Nanobody variants against Brochothrix phosphopantetheine adenylyltransferase

The target is phosphopantetheine adenylyltransferase from Brochothrix: MSTAVYAGSFDPLTNGHLEIVERASRLFDCVYVVIMVNQAKQTLFSLDERLNHLTQAFANDTSVIVTHSEGLAVDFARTVKADSFVRGIRNTTDYNYEWPIATMNAELAPEIETVFLMARPQHEVISSSIVKEIARYGRSVQQFVPDFVAIDVAQKFGQG

The starting nanobody, numbered sequentially along its chain, is: EVQLVESGGGLVQPGGSLRLSCAASGFTVSYYPMSWVRQAPGKGLEWIGRISLLAFTKYNPSLQSLVTISRDNSKNTLYLQMNSLRAEDTATYYCARMVYEGGELKSYWGQGTTVTVSS

A model of the two together, with the target as the first chain:
Amino acid sequence: MSTAVYAGSFDPLTNGHLEIVERASRLFDCVYVVIMVNQAKQTLFSLDERLNHLTQAFANDTSVIVTHSEGLAVDFARTVKADSFVRGIRNTTDYNYEWPIATMNAELAPEIETVFLMARPQHEVISSSIVKEIARYGRSVQQFVPDFVAIDVAQKFGQG
Amino acid sequence: EVQLVESGGGLVQPGGSLRLSCAASGFTVSYYPMSWVRQAPGKGLEWIGRISLLAFTKYNPSLQSLVTISRDNSKNTLYLQMNSLRAEDTATYYCARMVYEGGELKSYWGQGTTVTVSS
Repeated sequence: MSTAVYAGSFDPLTNGHLEIVERASRLFDCVYVVIMVNQAKQTLFSLDERLNHLTQAFANDTSVIVTHSEGLAVDFARTVKADSFVRGIRNTTDYNYEWPIATMNAELAPEIETVFLMARPQHEVISSSIVKEIARYGRSVQQFVPDFVAIDVAQKFGQG
Repeated sequence: EVQLVESGGGLVQPGGSLRLSCAASGFTVSYYPMSWVRQAPGKGLEWIGRISLLAFTKYNPSLQSLVTISRDNSKNTLYLQMNSLRAEDTATYYCARMVYEGGELKSYWGQGTTVTVSS
């Protein structure tokens, strides 16, 4: 049974994240979607809120396991005996950021491959940071995130 | 109130085709993961397939060549197309929305529509 790890902050969860998980689930028998907790970083949504968003999005897919972890993603991946990391690449900036991380992970855990999935054109511009920026200026984010996430984003900025 | 109403069942000859509908109210079908399941008389539930928020489909491998799940967002309706029907496809067919609420995974089901394939 092949296993992948898709790690991130998911703050908030976006349609880009959803697409990557769906495509990964066609390549691997099991996909761990893992919120990596960074206690030094302020987040828009609490860990529990982000876990709830992810669990709702994949409620009908038993091949997707939603969880959280602290520390290095590579250590989590070894614990669950993952075959691969999955990363979404929207553009060359993402690749330049991801390449050194993938190289370091290969040194630390050579048995775990990094698989890059190129974002589809409609999702190339979507990021959690852009979603937060749009919402800060009072604009709807409904086209970029699941509906239940868009409602929660609006409430965080006092718009709901 | 969340409601799911299946329709399109009936009597069909072997080798025929049938499209079932699931009309949703109280929610938008494209915002939730949706599934089709069936239950033959005297048997347990059999999962047919599902459609995700972004319209990705997955099917029971034993059925995937015979069925197609789609949705029409303008009508808020989920569809199950079935081809090459056989007597063993006689069952009550349900659509379902699975929702994570209050720390539990819950399902909202319709009453079902019955398909009878007469030999």

All structures and outcomes here are computed rather than measured, so each statement about binding is a prediction from a modeled interface.

The first candidate swaps Lys58 to Asn in the binder's CDR2, and predicted binding is greatly reduced relative to the starting design, which remains the baseline. Lys58 forms a salt bridge with target Asp61 and hydrogen bonds with target Ser25 and Ser63. The variant has no reliable pose, but a short, neutral amide probably lacks both the reach and the charge to serve this polar patch.

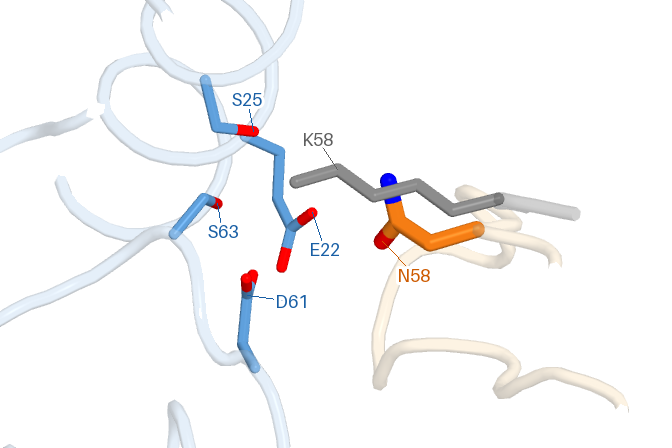
Binder Lys58 to Asn, with the old side chain in gray, the new one in orange, and target Glu22, Ser25, Asp61 and Ser63 in blue. Throughout, dashed lines are the polar contacts of just the one model drawn; the text counts only contacts that most of the models share.

Swapping Arg50 to Phe, also in CDR2, gives a candidate that is inferior by the score. Arg50 pairs its positive charge with target Glu22 and Asp61 and lies against target Asn60. An aromatic ring cannot form these salt bridges, which may be why the variant cannot be placed on the target with confidence.

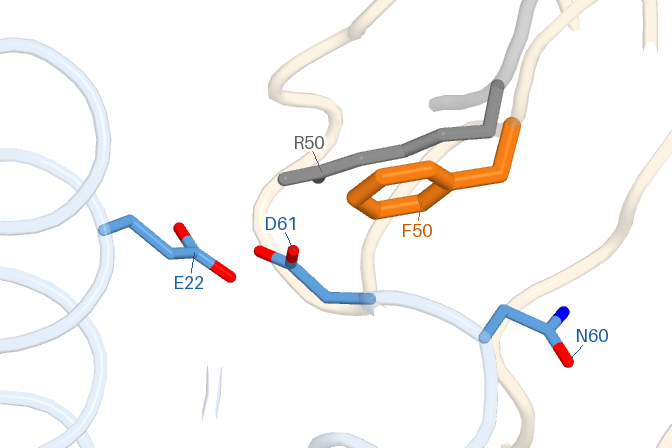
Binder Arg50 to Phe, with target Glu22, Asn60 and Asp61.

With the CDR2 swap Ser52 to Asn, predicted binding is sharply reduced. Ser52 only grazes target Glu22, so its contacts do not explain why the variant lacks a dependable pose. There may be too little room for a larger side chain.

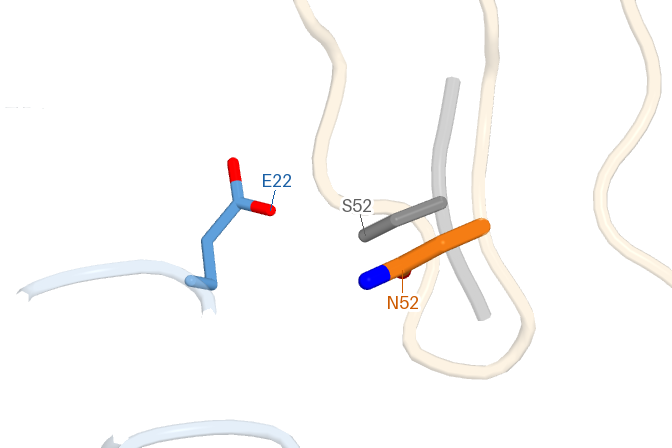
Binder Ser52 to Asn, with target Glu22.

Changing Leu105 to Ile in CDR3 greatly improves predicted binding. Leucine rests against target Ala59, whereas isoleucine reaches target Thr55 as well, and elsewhere binder Leu53 gains contact with target Phe148. Both side chains are hydrophobic and equal in size, so branching closer to the backbone probably gives a better fit against this end of the target helix. This candidate becomes the baseline.

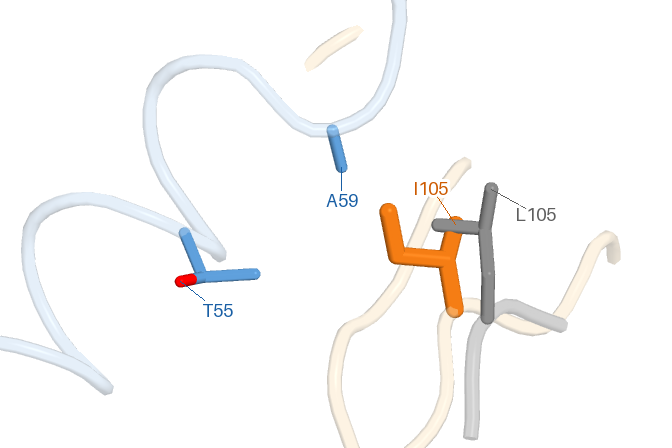
Binder Leu105 to Ile, with target Thr55 and Ala59.

Against the new baseline, Met98 to Asn in CDR3 is inferior by the score. Met98 lies against target Ala59 and Asn60 and makes a backbone hydrogen bond with target Gln56, while asparagine keeps only the Asn60 contact. Binder Pro33 and Met34 also lose their interactions with Asn60, and binder Arg50 no longer packs against target Asp61. The long, flexible methionine appears to help seat its neighbors on this target loop, and it is retained.

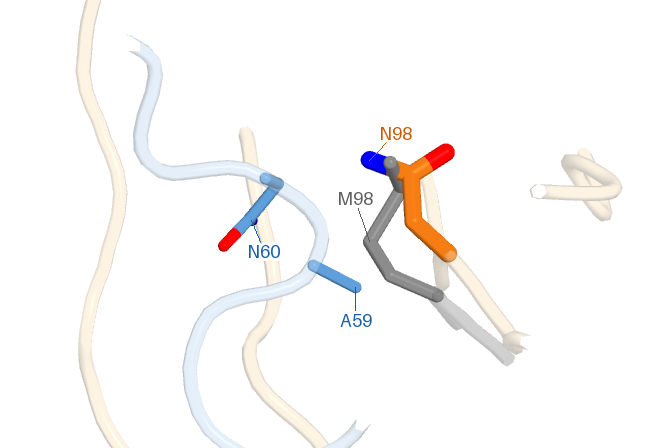
Binder Met98 to Asn, with target Ala59 and Asn60.

Predicted binding is greatly reduced by the CDR2 swap Lys58 to Phe. In the baseline, the lysine holds target Asp61 by a salt bridge and target Ser63 by a hydrogen bond. Phenylalanine can supply neither, and its pose is uncertain. Together with the asparagine result, this suggests that neither bulk nor polarity alone replaces a positive charge on a long side chain.

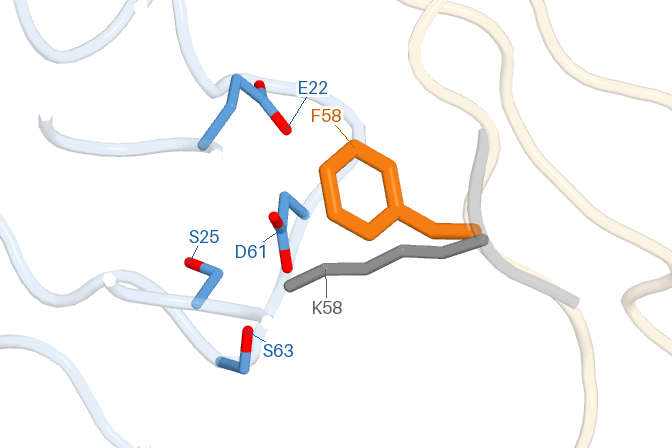
Binder Lys58 to Phe, laid onto the earlier design's pose, with target Glu22, Ser25, Asp61 and Ser63.

The candidate carrying Ser35 to Arg in CDR1 is far inferior by the score. Ser35 makes only marginal contact with target Asn60, and the variant yields no trustworthy complex. With so little direct contact to lose, the likelier cause is that a large side chain crowds the neighboring residues.

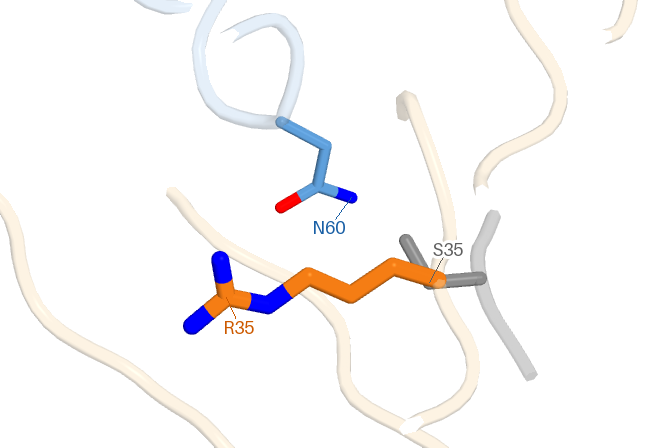
Binder Ser35 to Arg, with target Asn60.

Swapping Ile51 to Gly in CDR2 strongly reduces predicted binding. Ile51 makes a backbone hydrogen bond to target Asn60, whereas glycine keeps no stable contact and the binder shifts. Binder Pro33 and Met34 release Asn60, binder Tyr31 trades target Gln142 for target Phe148 and Ile151, and binder Tyr32 also meets Phe148. Glycine has the backbone atoms needed for the original bond, so the isoleucine side chain probably acts by holding that backbone in position.

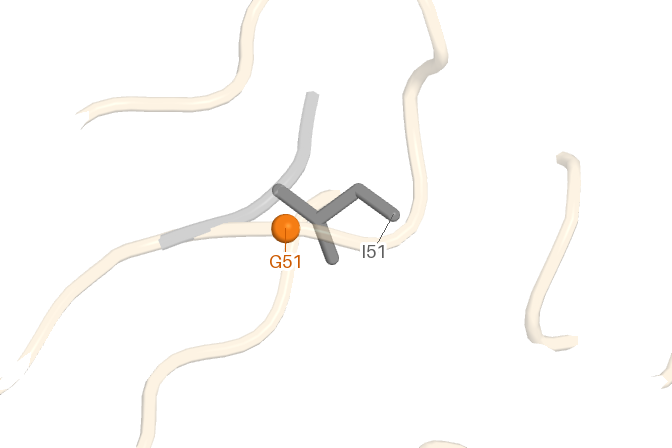
Binder Ile51 to Gly, with the old binder laid onto the new pose and no target residue near enough to be drawn.

Arg50 to Thr in CDR2 is far inferior to the baseline by the score. The swap removes the charge that bridges target Glu22 and Asp61, and no convincing pose emerges. Since a small polar residue and a large aromatic one both fall short here, the acidic pair seems to call for arginine's combination of length and charge.

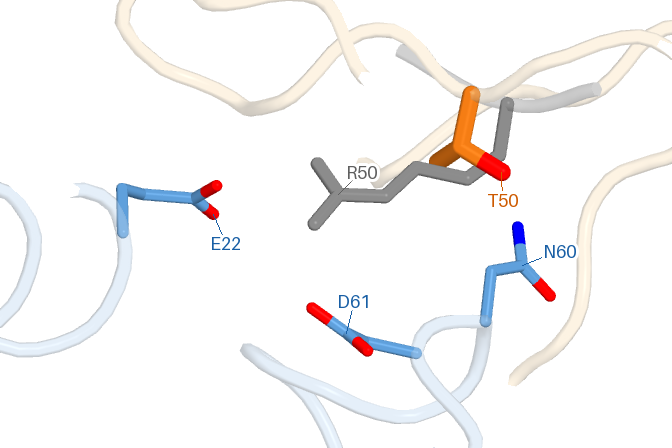
Binder Arg50 to Thr, with target Glu22, Asn60 and Asp61.

With Tyr31 to Gly in CDR1, predicted binding is improved. Tyrosine hydrogen bonds to target Gln142 and leans on target Asp147, while glycine merely brushes target Asp147 and Phe148. The contacts therefore do not explain the gain, although removing a bulky ring may let the loop settle more easily. Gly31 joins Ile105 in the baseline.

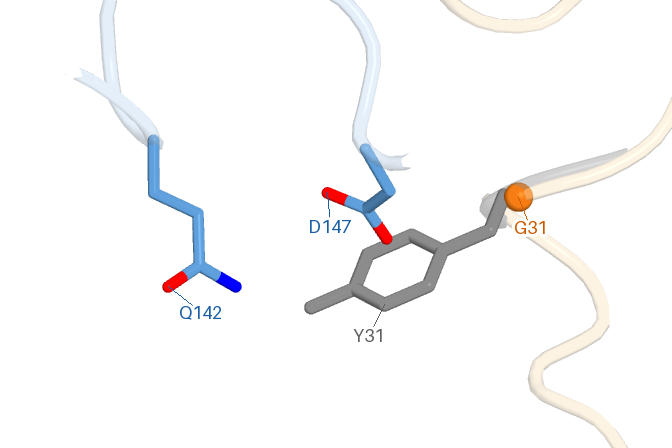
Binder Tyr31 to Gly, with target Gln142 and Asp147.

The CDR1 swap Ser35 to Leu leaves predicted binding greatly reduced. Serine sits just within reach of target Asn60, and the leucine variant has no well-defined placement. Charged and hydrophobic replacements thus fare alike, which points to their greater size as the shared problem.

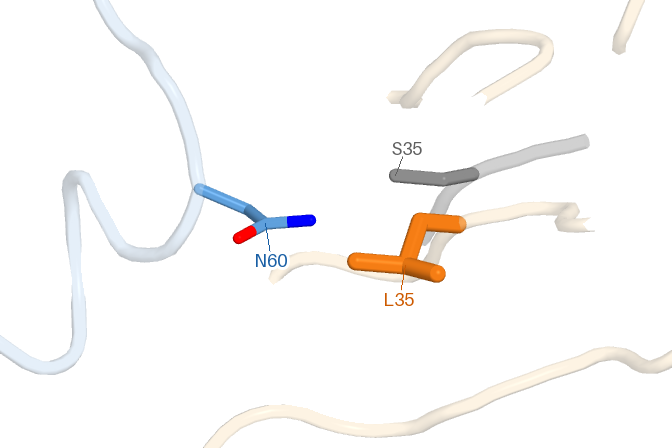
Binder Ser35 to Leu, with target Asn60.

Changing Phe56 to Met in CDR2 produces a candidate that is far inferior by the score. The ring lies across Glu19, Glu22 and Arg23 on a target helix, but methionine touches only Glu22. These charged residues have nonpolar stems, which a broad, flat ring probably covers better than a narrow, flexible chain does.

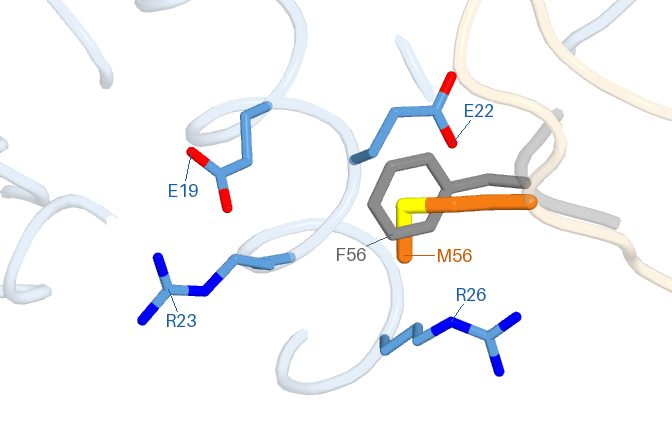
Binder Phe56 to Met, with target Glu19, Glu22, Arg23 and Arg26.

Tyr32 to Asn in CDR1 is superior by the score. Both residues make only glancing contact with target Gln56, but the adjacent binder Pro33 gains contact with target Ala59. The benefit may be indirect, with the smaller residue letting the proline sit closer to the target. Asn32 is carried into the baseline.

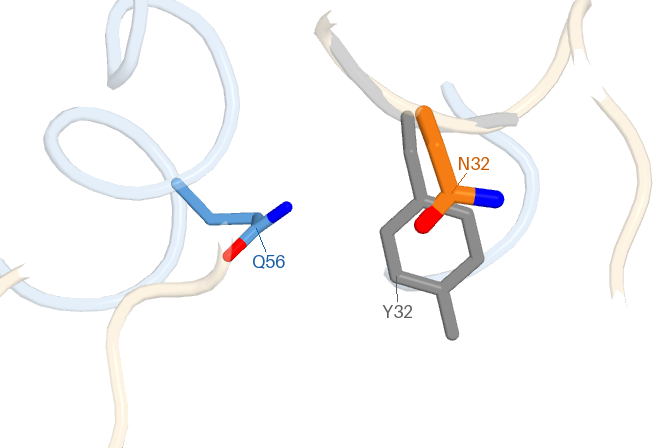
Binder Tyr32 to Asn, with target Gln56.

Predicted binding is reduced by the CDR2 swap Phe56 to Leu. In this baseline the ring spans target Glu19, Glu22 and Arg26, while leucine retains only Glu22, and binder Arg50 loses its packing against target Asp61. As with methionine, hydrophobic character without the aromatic face appears insufficient.

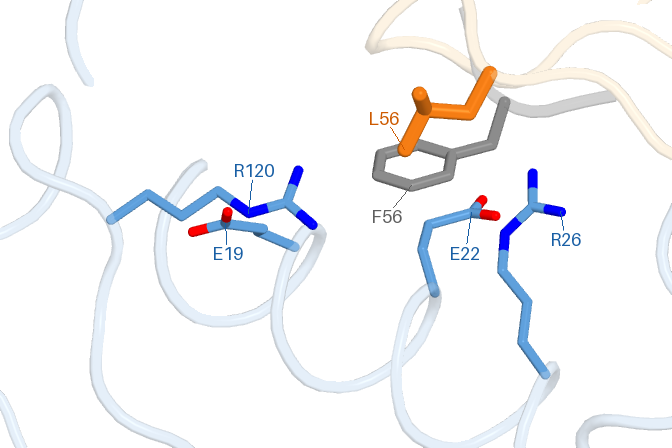
Binder Phe56 to Leu, with target Glu19, Glu22, Arg26 and Arg120.

The candidate with Pro33 to Val in CDR1 is far inferior by the score. Proline nestles against target Gln56, Ala59 and Asn60, of which valine keeps only Ala59. Binder Met34 loses its backbone hydrogen bond to Asn60, and binder Arg50 loses its packing against target Asn60 and Asp61. A new hydrogen bond from binder Tyr100 to target Asn52 does not compensate. The rigid proline ring plausibly sets a backbone shape on which its neighbors depend.

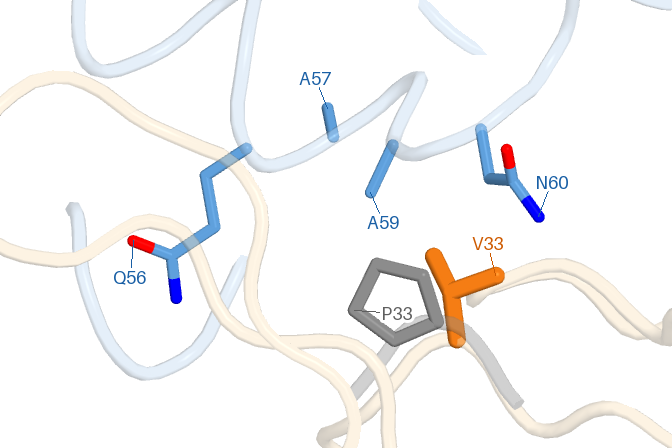
Binder Pro33 to Val, with target Gln56, Ala57, Ala59 and Asn60.

The best design overall combines Leu105 to Ile, Tyr31 to Gly and Tyr32 to Asn. Its predicted binding is greatly improved over the start, and its interface is modeled with confidence.

Its sequence is: EVQLVESGGGLVQPGGSLRLSCAASGFTVSGNPMSWVRQAPGKGLEWIGRISLLAFTKYNPSLQSLVTISRDNSKNTLYLQMNSLRAEDTATYYCARMVYEGGEIKSYWGQGTTVTVSS

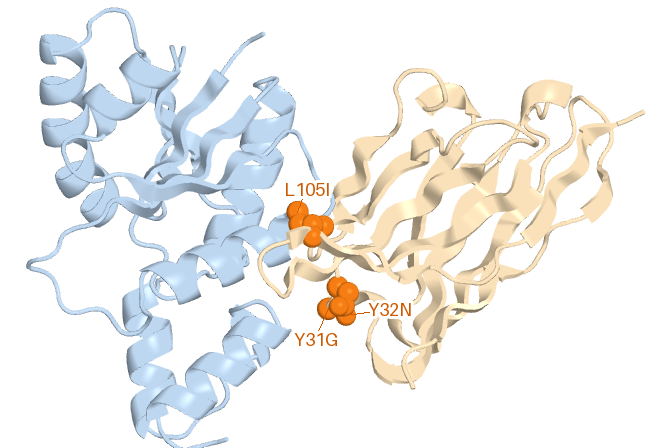
The final complex, with the target in pale blue, the binder in pale orange and the side chains that differ from the start as orange spheres.

The predictions favor a binder that meets target Glu22 and Asp61 with long, positively charged side chains, as Arg50 and Lys58 do, and that lays an aromatic ring at position 56 across target Glu19, Glu22 and Arg26. Binder Leu53 and Leu54 add hydrophobic packing around target Leu18, and binder Tyr100 covers target Asn52, Thr55 and Gln56, although no swap tests these positions.

Along the target stretch from Thr55 to Asn60, the predictions favor close nonpolar contact from binder Pro33, Met98 and a β-branched Ile105, together with backbone hydrogen bonds from binder Met34 and Ile51 to target Asn60. Smaller residues are preferred where the binder makes little contact: glycine at 31, asparagine at 32, and serine at 35 and 52. The changes to avoid, by these predictions, are removing the charge at binder position 50 or 58, replacing the ring at 56 with a nonaromatic chain, enlarging either serine, and giving up the side chains at 33, 51 and 98 that appear to hold the binder against target Asn60.